The binder, a 94-residue minibinder, covers a stretch of exposed loop on an N-acetyltransferase domain-containing protein from Gammaproteobacteria. This surface offers aromatic side chains, backbone groups free to hydrogen-bond, and lysines. All structures and binding effects described here are predicted by computation, not measured.

Target sequence: MDFIIDRVENTGIYDSEIFELLSEVFVTGGFTSLETAKSIFEPSKVKSRGVLFVSKEINTNEMAGMVIVVPWTSSFSVKAKENECEMHLLGVSKKFRGHGLGRRLVEEALNFSKGSDLKKMILWTQKPMREAQNLYESHGFTQCGEMARNGIDFLVYERECT

Starting binder: SLSFEETRQKMLRLQALIKQVKENGPEKEKAKEIIEIAQIFEDFINEKPEEAEKFFLAIRDEIGIQTEPENLFKKMKVVIKQTKEEFKEKLKKL

Predicted starting complex, target first:
């Protein structure tokens, strides 16, 4: 399997593939209800959050994973302050796990943020998402707090972008 | 001075215009209107900052702004100024 990571607009990925990946990772994974997902994972909203990176399998053109870098000026930015950003919606399809794509997507997001002179990257993840937590910690993110949203508990992580 | 409802309608119009420009590219008349509305909000922020903050908090859910309340006013101040300046530059090229 061979993968490329690029901005979504350079990949030919369809909107339906974005929703399907997010549904697999977050709804089938038990982290988000289907009802909530229909609203928050609507592809035009997802793409409007910030810079959307997609991993794609080159031979089949299948979408394998995604991540969004959300600048502090985005309407979807929650915690980022001036010259900071957020990482939203990191996910890798189960079919394509075990190939280091999560790591590569995180590295792509960090490289983009450094190239954009952003100071800090902030994210939050649900407590049961242990694989994501391990990935963030291995890439220099440290837990800096907790938050609750709609009765769900999140761990908040941050990392300087340099 | 504008009522709350008039101010709300201006914000919704601004949001719709920016969406249209993203989808279809800038036009001279849309760019002029974006600049005009952004100026109205910049004046509102500068002249009545406490009222402007209350206004942005009141409409944040309707216009899809996810920013935590403590950061919202500073963010809106910067975004409105940047929007006005961006479209002034675009208008020069149209």
């Amino acid at each position: 399997m061979d993968f490329i990571i690029d901005r979504v607009e350079n990949t030919g990925i369809y909107d339906s593939e974005i929703f399907e990946l997010l549904s697999e990772v977050f709804v089938t994974g038990g982290f988000t209800s289907l009802e909530t997902a229909k609203s928050i994972f609507e592809p035009s909203k997802v793409k409007s959050r910030g810079v959307l990176f997609v991993s794609k399998e080159i031979n089949t053109n299948e979408m394998a994973g995604m991540v969004i870098v959300v600048p502090w000026t985005s309407s979807f930015s929650v915690k980022a302050k001036e010259n900071e950003c957020e990482m939203h919606l990191l996910g890798v399809s189960k079919k394509f796990r075990g190939h280091g794509l999560g790591r590569r997507l995180v590295e792509e997001a960090l490289n983009f943020s450094k190239g954009s002179d952003l100071k800090k990257m902030i994210l939050w993840t649900q407590k049961p998402m242990r694989e994501a937590q391990n990935l963030y910690e291995s890439h220099g993110f440290t837990q800096c707090g907790e938050m609750a949203r709609n009765g769900i508990d999140f761990l908040v992580y941050e990392r300087e972008c340099t | 001075s504008l009522s709350f409802e008039e101010t709300r309608q201006k914000m919704l119009r601004l949001q719709a215009l920016i969406k249209q420009v993203k989808e279809n590219g800038p036009e001279k008349e849309k760019a002029k209107e974006i600049i005009e509305i952004a100026q109205i909000f910049e004046d509102f922020i500068n002249e009545k900052p406490e009222e402007a903050e209350k206004f942005f908090l009141a409409i944040r859910d309707e216009i899809g702004i996810q920013t935590e309340p403590e950061n919202l006013f500073k963010k809106m101040k910067v975004v409105i100024k940047q929007t006005k300046e961006e479209f002034k530059e675009k208008l020069k090229k149209l």

Binder loop residues Q66, T67 and E68 pair backbone to backbone with target S75, S77 and V78. From the binder's helix 4, K75, V78 and V79 lie against the target's W72–T73 patch. Each step edits the incumbent, the best design so far, and is compared with it.

## Step 1: T67S+K74A

Binder T67 hydrogen-bonds to the backbone of target S77, while binder K74, in helix 4, grazes target E82. The pair is predicted to improve binding and enters the incumbent.

S67 keeps only the backbone-to-backbone bond, and A74 brushes target W72. Binder I65 now rests on target S75, and binder N71 reaches target K79 and K81, though binder Q66 loses a hydrogen bond to target R149. Smaller side chains may let the binder settle differently, but neither edit can be credited alone.

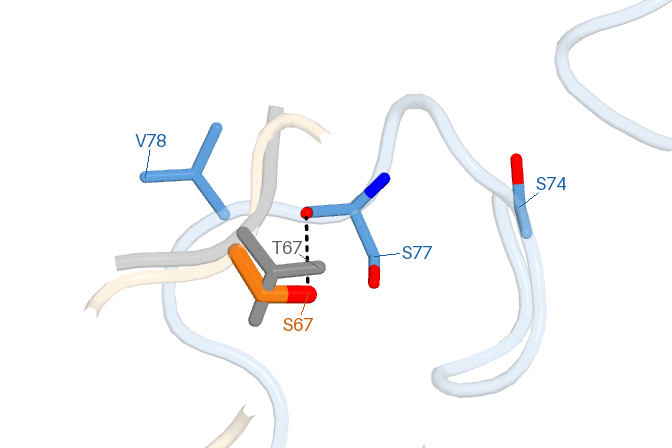
T67S beside target S74, S77 and V78, with the old side chain gray, the new one orange and target residues blue. Only one of the repeated predictions is pictured each time, with dashes for its possible hydrogen bonds; a bond that most other predictions lack is treated as absent in the text.

## Step 2: I65S

Binder loop residue I65 leans against target S75. Serine brings a predicted gain and is kept.

S65 hardly meets S75, and binder N71 trades its packing against target K81 for a hydrogen bond. A polar side chain may suit this serine-rich edge better than a hydrophobic one.

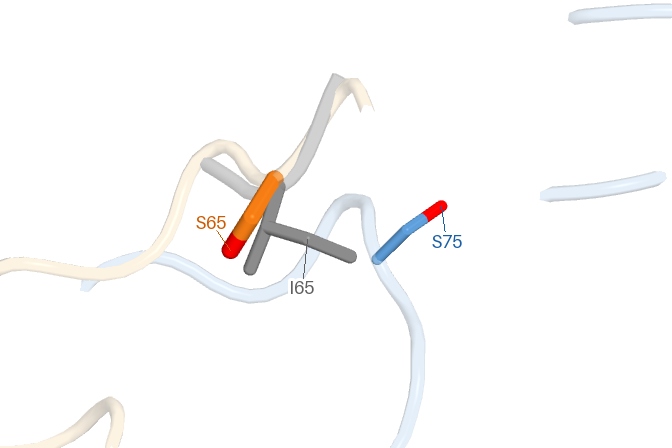
I65S with target S75.

## Step 3: K75Y

Binder K75 lies along target W72 and T73 and hydrogen-bonds to the backbone of target S74 and S77, as well as to the S77 side chain. With tyrosine, the design is predicted to bind far more weakly and is dropped.

No reliable bound arrangement emerges. A rigid ring probably cannot replace a flexible chain whose amine reaches several oxygens.

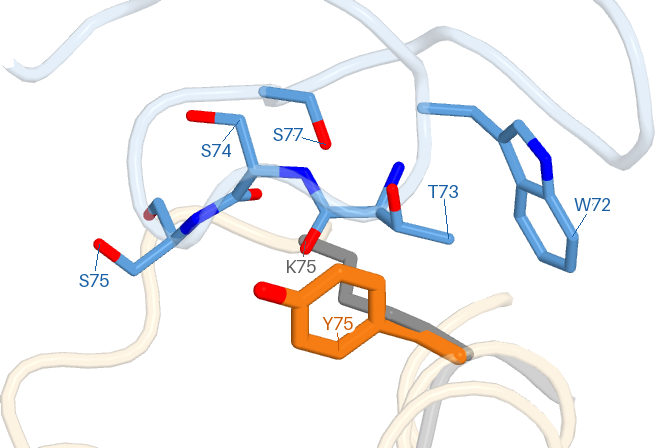
K75Y laid onto the earlier design's pose, with target W72, T73, S74, S75 and S77.

## Step 4: A16E

Binder A16, in helix 1, has no lasting contact with the target. Predicted binding is essentially unchanged, so the incumbent stays.

Glutamate makes no steady contact either, and its charge is probably too distant to matter.

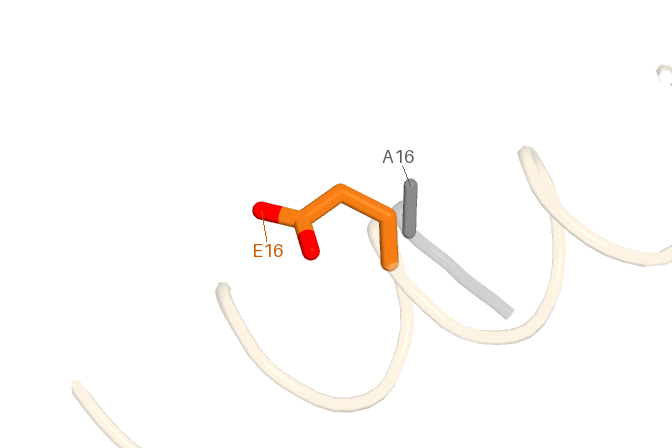
A16E, with no target residue near enough to draw.

## Step 5: F41L+V78F

Binder F41, in helix 2, sits away from the interface, while binder V78 touches target W72. This design is predicted to bind more tightly and becomes the incumbent.

L41 stays out of contact, but F78 covers both W72 and T73. Broader packing by the ring is a plausible cause, although a contribution from F41L cannot be excluded.

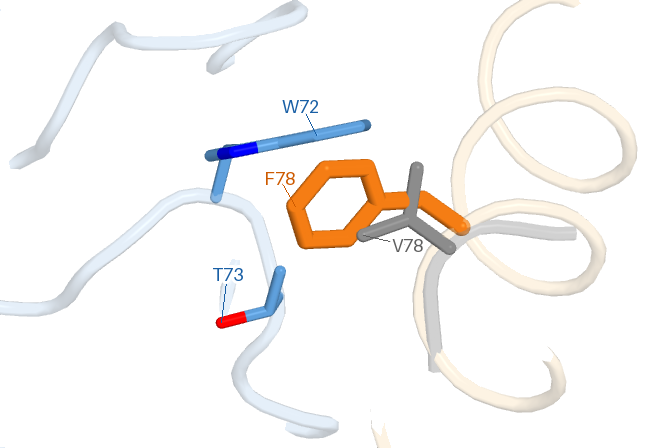
V78F with target W72 and T73.

## Step 6: E68V+V79I

Binder E68 pairs with the backbone of target V78, rests against that residue and forms a salt bridge with target K79. Binder V79 contacts target T73. Together the edits are expected to hurt binding, and neither is kept.

V68 preserves the V78 contacts and I79 still meets T73, but the salt bridge disappears, as does binder K75's bond to the target S77 backbone. The missing charge is the likeliest cause, though the edits are not separated.

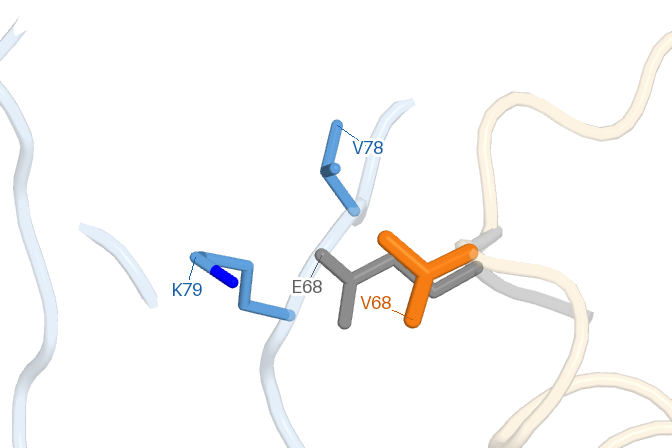
E68V with target V78 and K79.

## Step 7: G64Y+K75H

Binder loop residue G64 skims target S75, while binder K75 ties together target W72, T73, S74 and S77. The result is a large predicted loss, leaving the incumbent in place.

The variant cannot be placed on the target with confidence. Histidine lacks lysine's reach and is usually uncharged, and tyrosine may strain the loop. Either could be responsible.

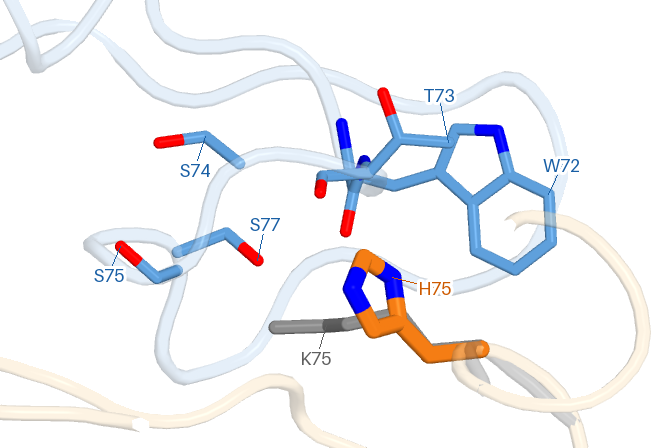
K75H laid onto the earlier design's pose, with target W72, T73, S74, S75 and S77.

## Step 8: K54Q

Binder K54, in helix 3, makes no persistent target contact. The edit is predicted to make little difference to binding and is not adopted.

Glutamine also stays clear of the target, so the interface probably does not depend on this charge.

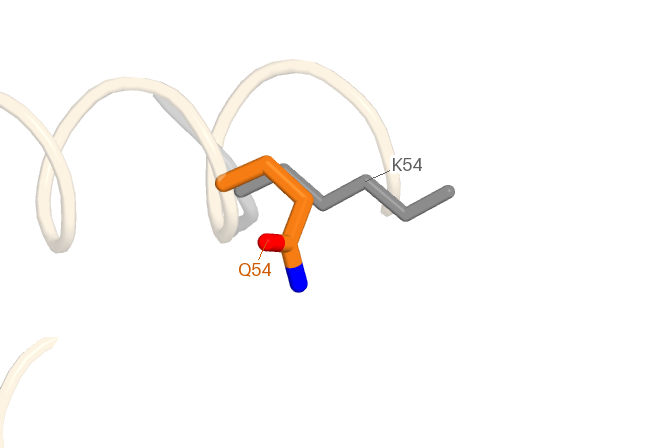
K54Q, with no target residue close enough to show.

## Step 9: K75L

Binder K75 both contacts target W72 and T73 and donates hydrogen bonds to target S74 and S77. Leucine is predicted to impair binding severely and is set aside.

No dependable complex is found. Leucine offers hydrophobic surface but no side-chain hydrogen bonds. Together with the tyrosine result, this suggests that the site needs lysine's long reach and charged tip.

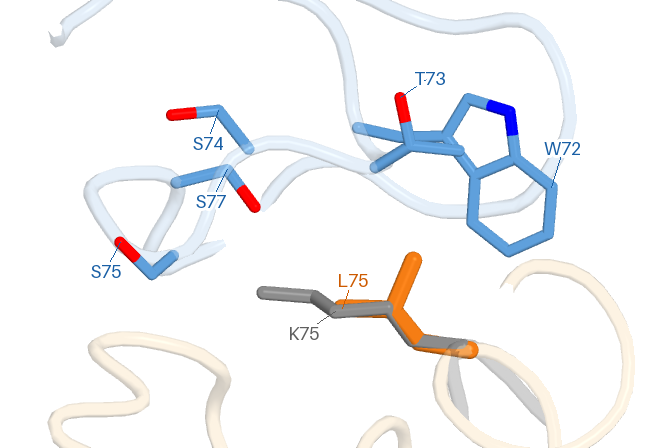
K75L laid onto the earlier design's pose, with target W72, T73, S74, S75 and S77.

## Step 10: F78L

Binder F78 spans target W72 and T73. A large predicted loss follows, and phenylalanine stays.

L78 touches W72 and target E82 but leaves T73. Binder K75 also loses its contact with W72 and its bond to the target S77 backbone. The ring may therefore both cover the patch and help position the lysine, which hydrophobicity alone does not ensure.

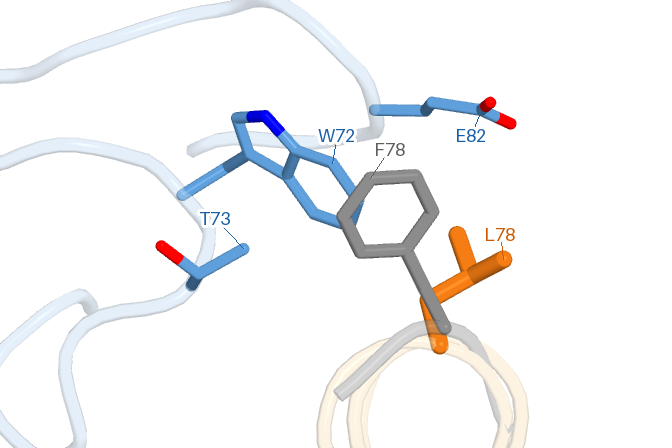
F78L with target W72, T73 and E82.

## Step 11: E68F

Binder E68 holds target V78 by backbone pairing and packing, and target K79 by a salt bridge. Phenylalanine is expected to hurt binding badly and is not carried forward.

The bound position becomes uncertain. Like valine, phenylalanine cannot pair with the lysine's charge, and its bulk may also disturb the backbone pairing.

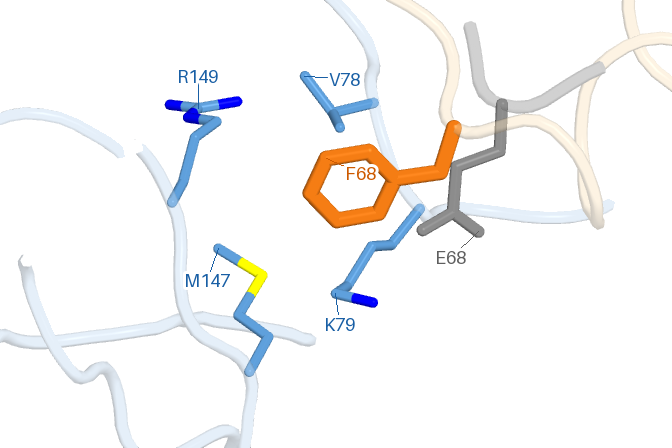
E68F with target V78, K79, M147 and R149.

## Step 12: S65D

Binder S65 makes only glancing contact with target S75. Aspartate is predicted to improve binding and joins the incumbent.

D65 lightly touches target S74 and S75, while binder K75 loses its bond to the target S77 side chain. These contacts do not explain the gain, though a small polar residue again seems to suit the position.

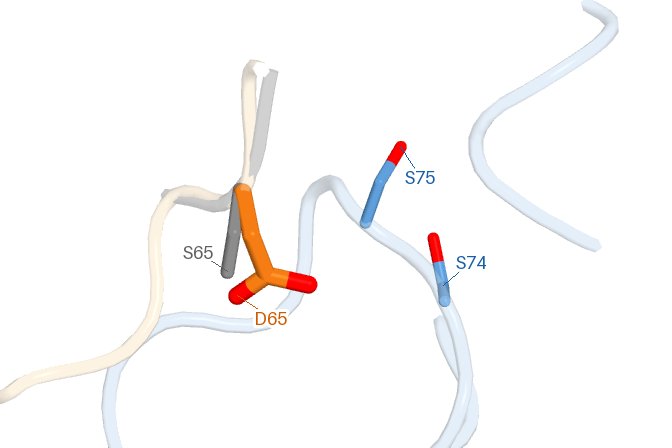
S65D with target S74 and S75.

## Step 13: G64L

Binder G64 just brushes target S75. The leucine variant is predicted to bind much more weakly, so glycine remains.

No trustworthy placement is obtained. Glycine makes so little contact that loop shape is the likelier explanation: it permits backbone angles that leucine, or the earlier tyrosine, would resist.

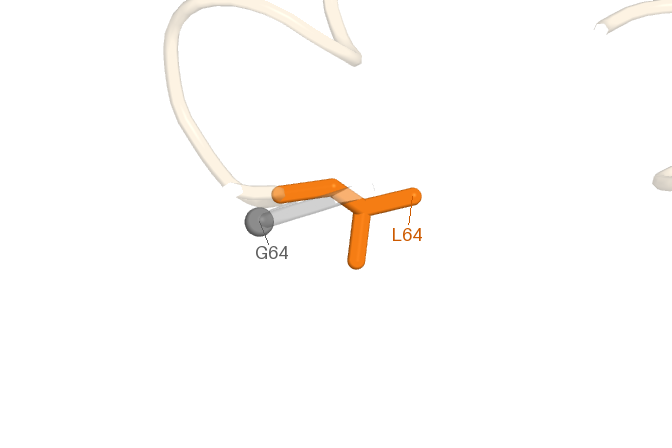
G64L laid onto the earlier design's pose, with no target residue near enough to draw.

## Step 14: E68K+F78R

Binder E68 lies against target V78 and K79, bonding to the backbone of the first and the charge of the second. Binder F78 covers target W72 and T73. The combination is predicted to impair binding greatly and is discarded.

No convincing complex results. K68 would face a like charge on K79, and R78 replaces an aromatic ring with a charged group. Their shares of the effect are unknown.

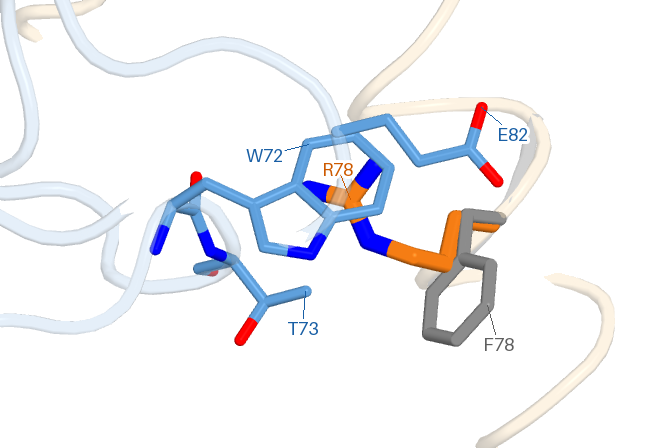
F78R laid onto the earlier design's pose, with target W72, T73 and E82.

## Step 15: Q66N

Binder Q66 pairs with the backbone of target S75 and nestles against S75 and target F76. Predicted binding stays about level, and the incumbent stands.

N66 retains the pairing and the F76 contact, exchanging S75 packing for another hydrogen bond to that backbone. The exchange may roughly balance.

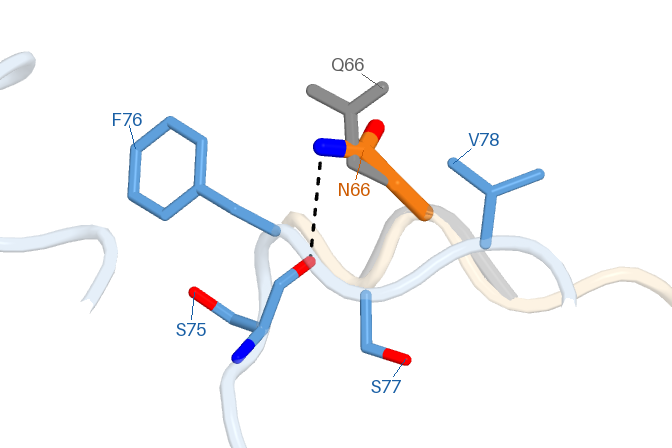
Q66N with target S75, F76, S77 and V78.

## Step 16: Q66H+V79I

Binder Q66 contacts target S75 and F76, and binder V79 sits on target T73. Neither a gain nor a loss is predicted, and the edits are left out.

H66 makes the same contacts as asparagine did, and I79 still meets T73. Both positions seem tolerant, which points to E68V as the cause of the predicted loss in step 6.

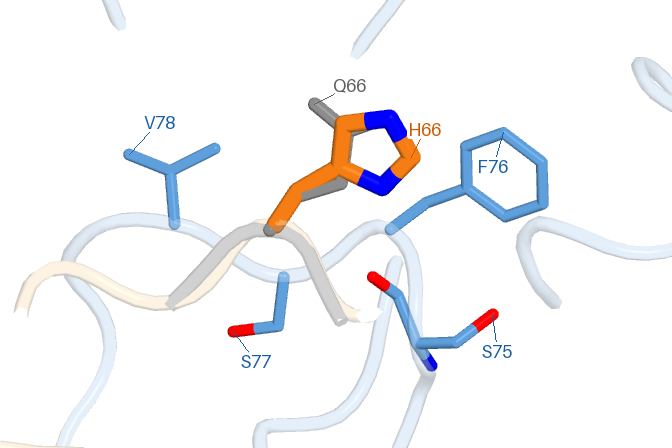
Q66H with target S75, F76, S77 and V78.

## What the target wants

The best design comes from step 12 and differs from the start by F41L+I65D+T67S+K74A+V78F. It is predicted to bind far more tightly than the starting binder, with a confidently modelled interface.

Final binder: SLSFEETRQKMLRLQALIKQVKENGPEKEKAKEIIEIAQILEDFINEKPEEAEKFFLAIRDEIGDQSEPENLFAKMKFVIKQTKEEFKEKLKKL

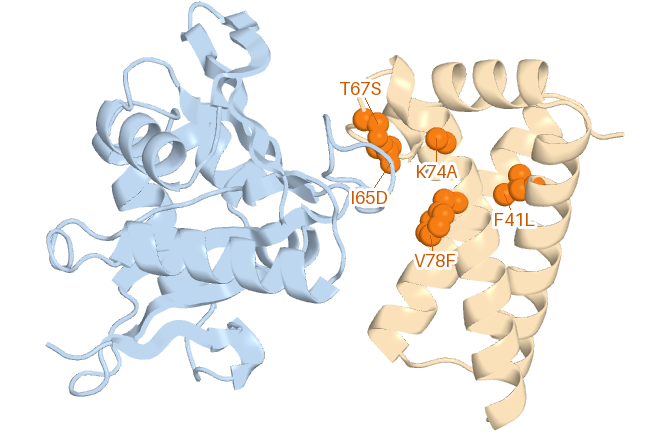
The final complex, with the target pale blue, the binder pale orange and side chains that differ from the start as orange spheres.

The predictions favor a binder loop whose positions 66–68 pair with the target backbone at S75, S77 and V78. Binder position 68 should carry glutamate, facing target K79, while 66 accepts glutamine, asparagine or histidine. Just before them, glycine is favored at 64 and a small polar residue, best of all aspartate, at 65. Serine at 67 and alanine at 74 are supported only as a pair.

On helix 4, the predictions favor lysine at binder position 75, bonding to the backbone of target S74 and S77, and phenylalanine at 78, covering target W72 and T73. Valine or isoleucine serves at binder position 79. Binder N71, never varied, adds hydrogen bonds to target V78, K79 and K81.

They argue against bulk at binder position 64, hydrophobic or positive side chains at 68, rings or leucine at 75, and replacing the ring at 78. The remote edits at 16 and 54 offer no predicted benefit.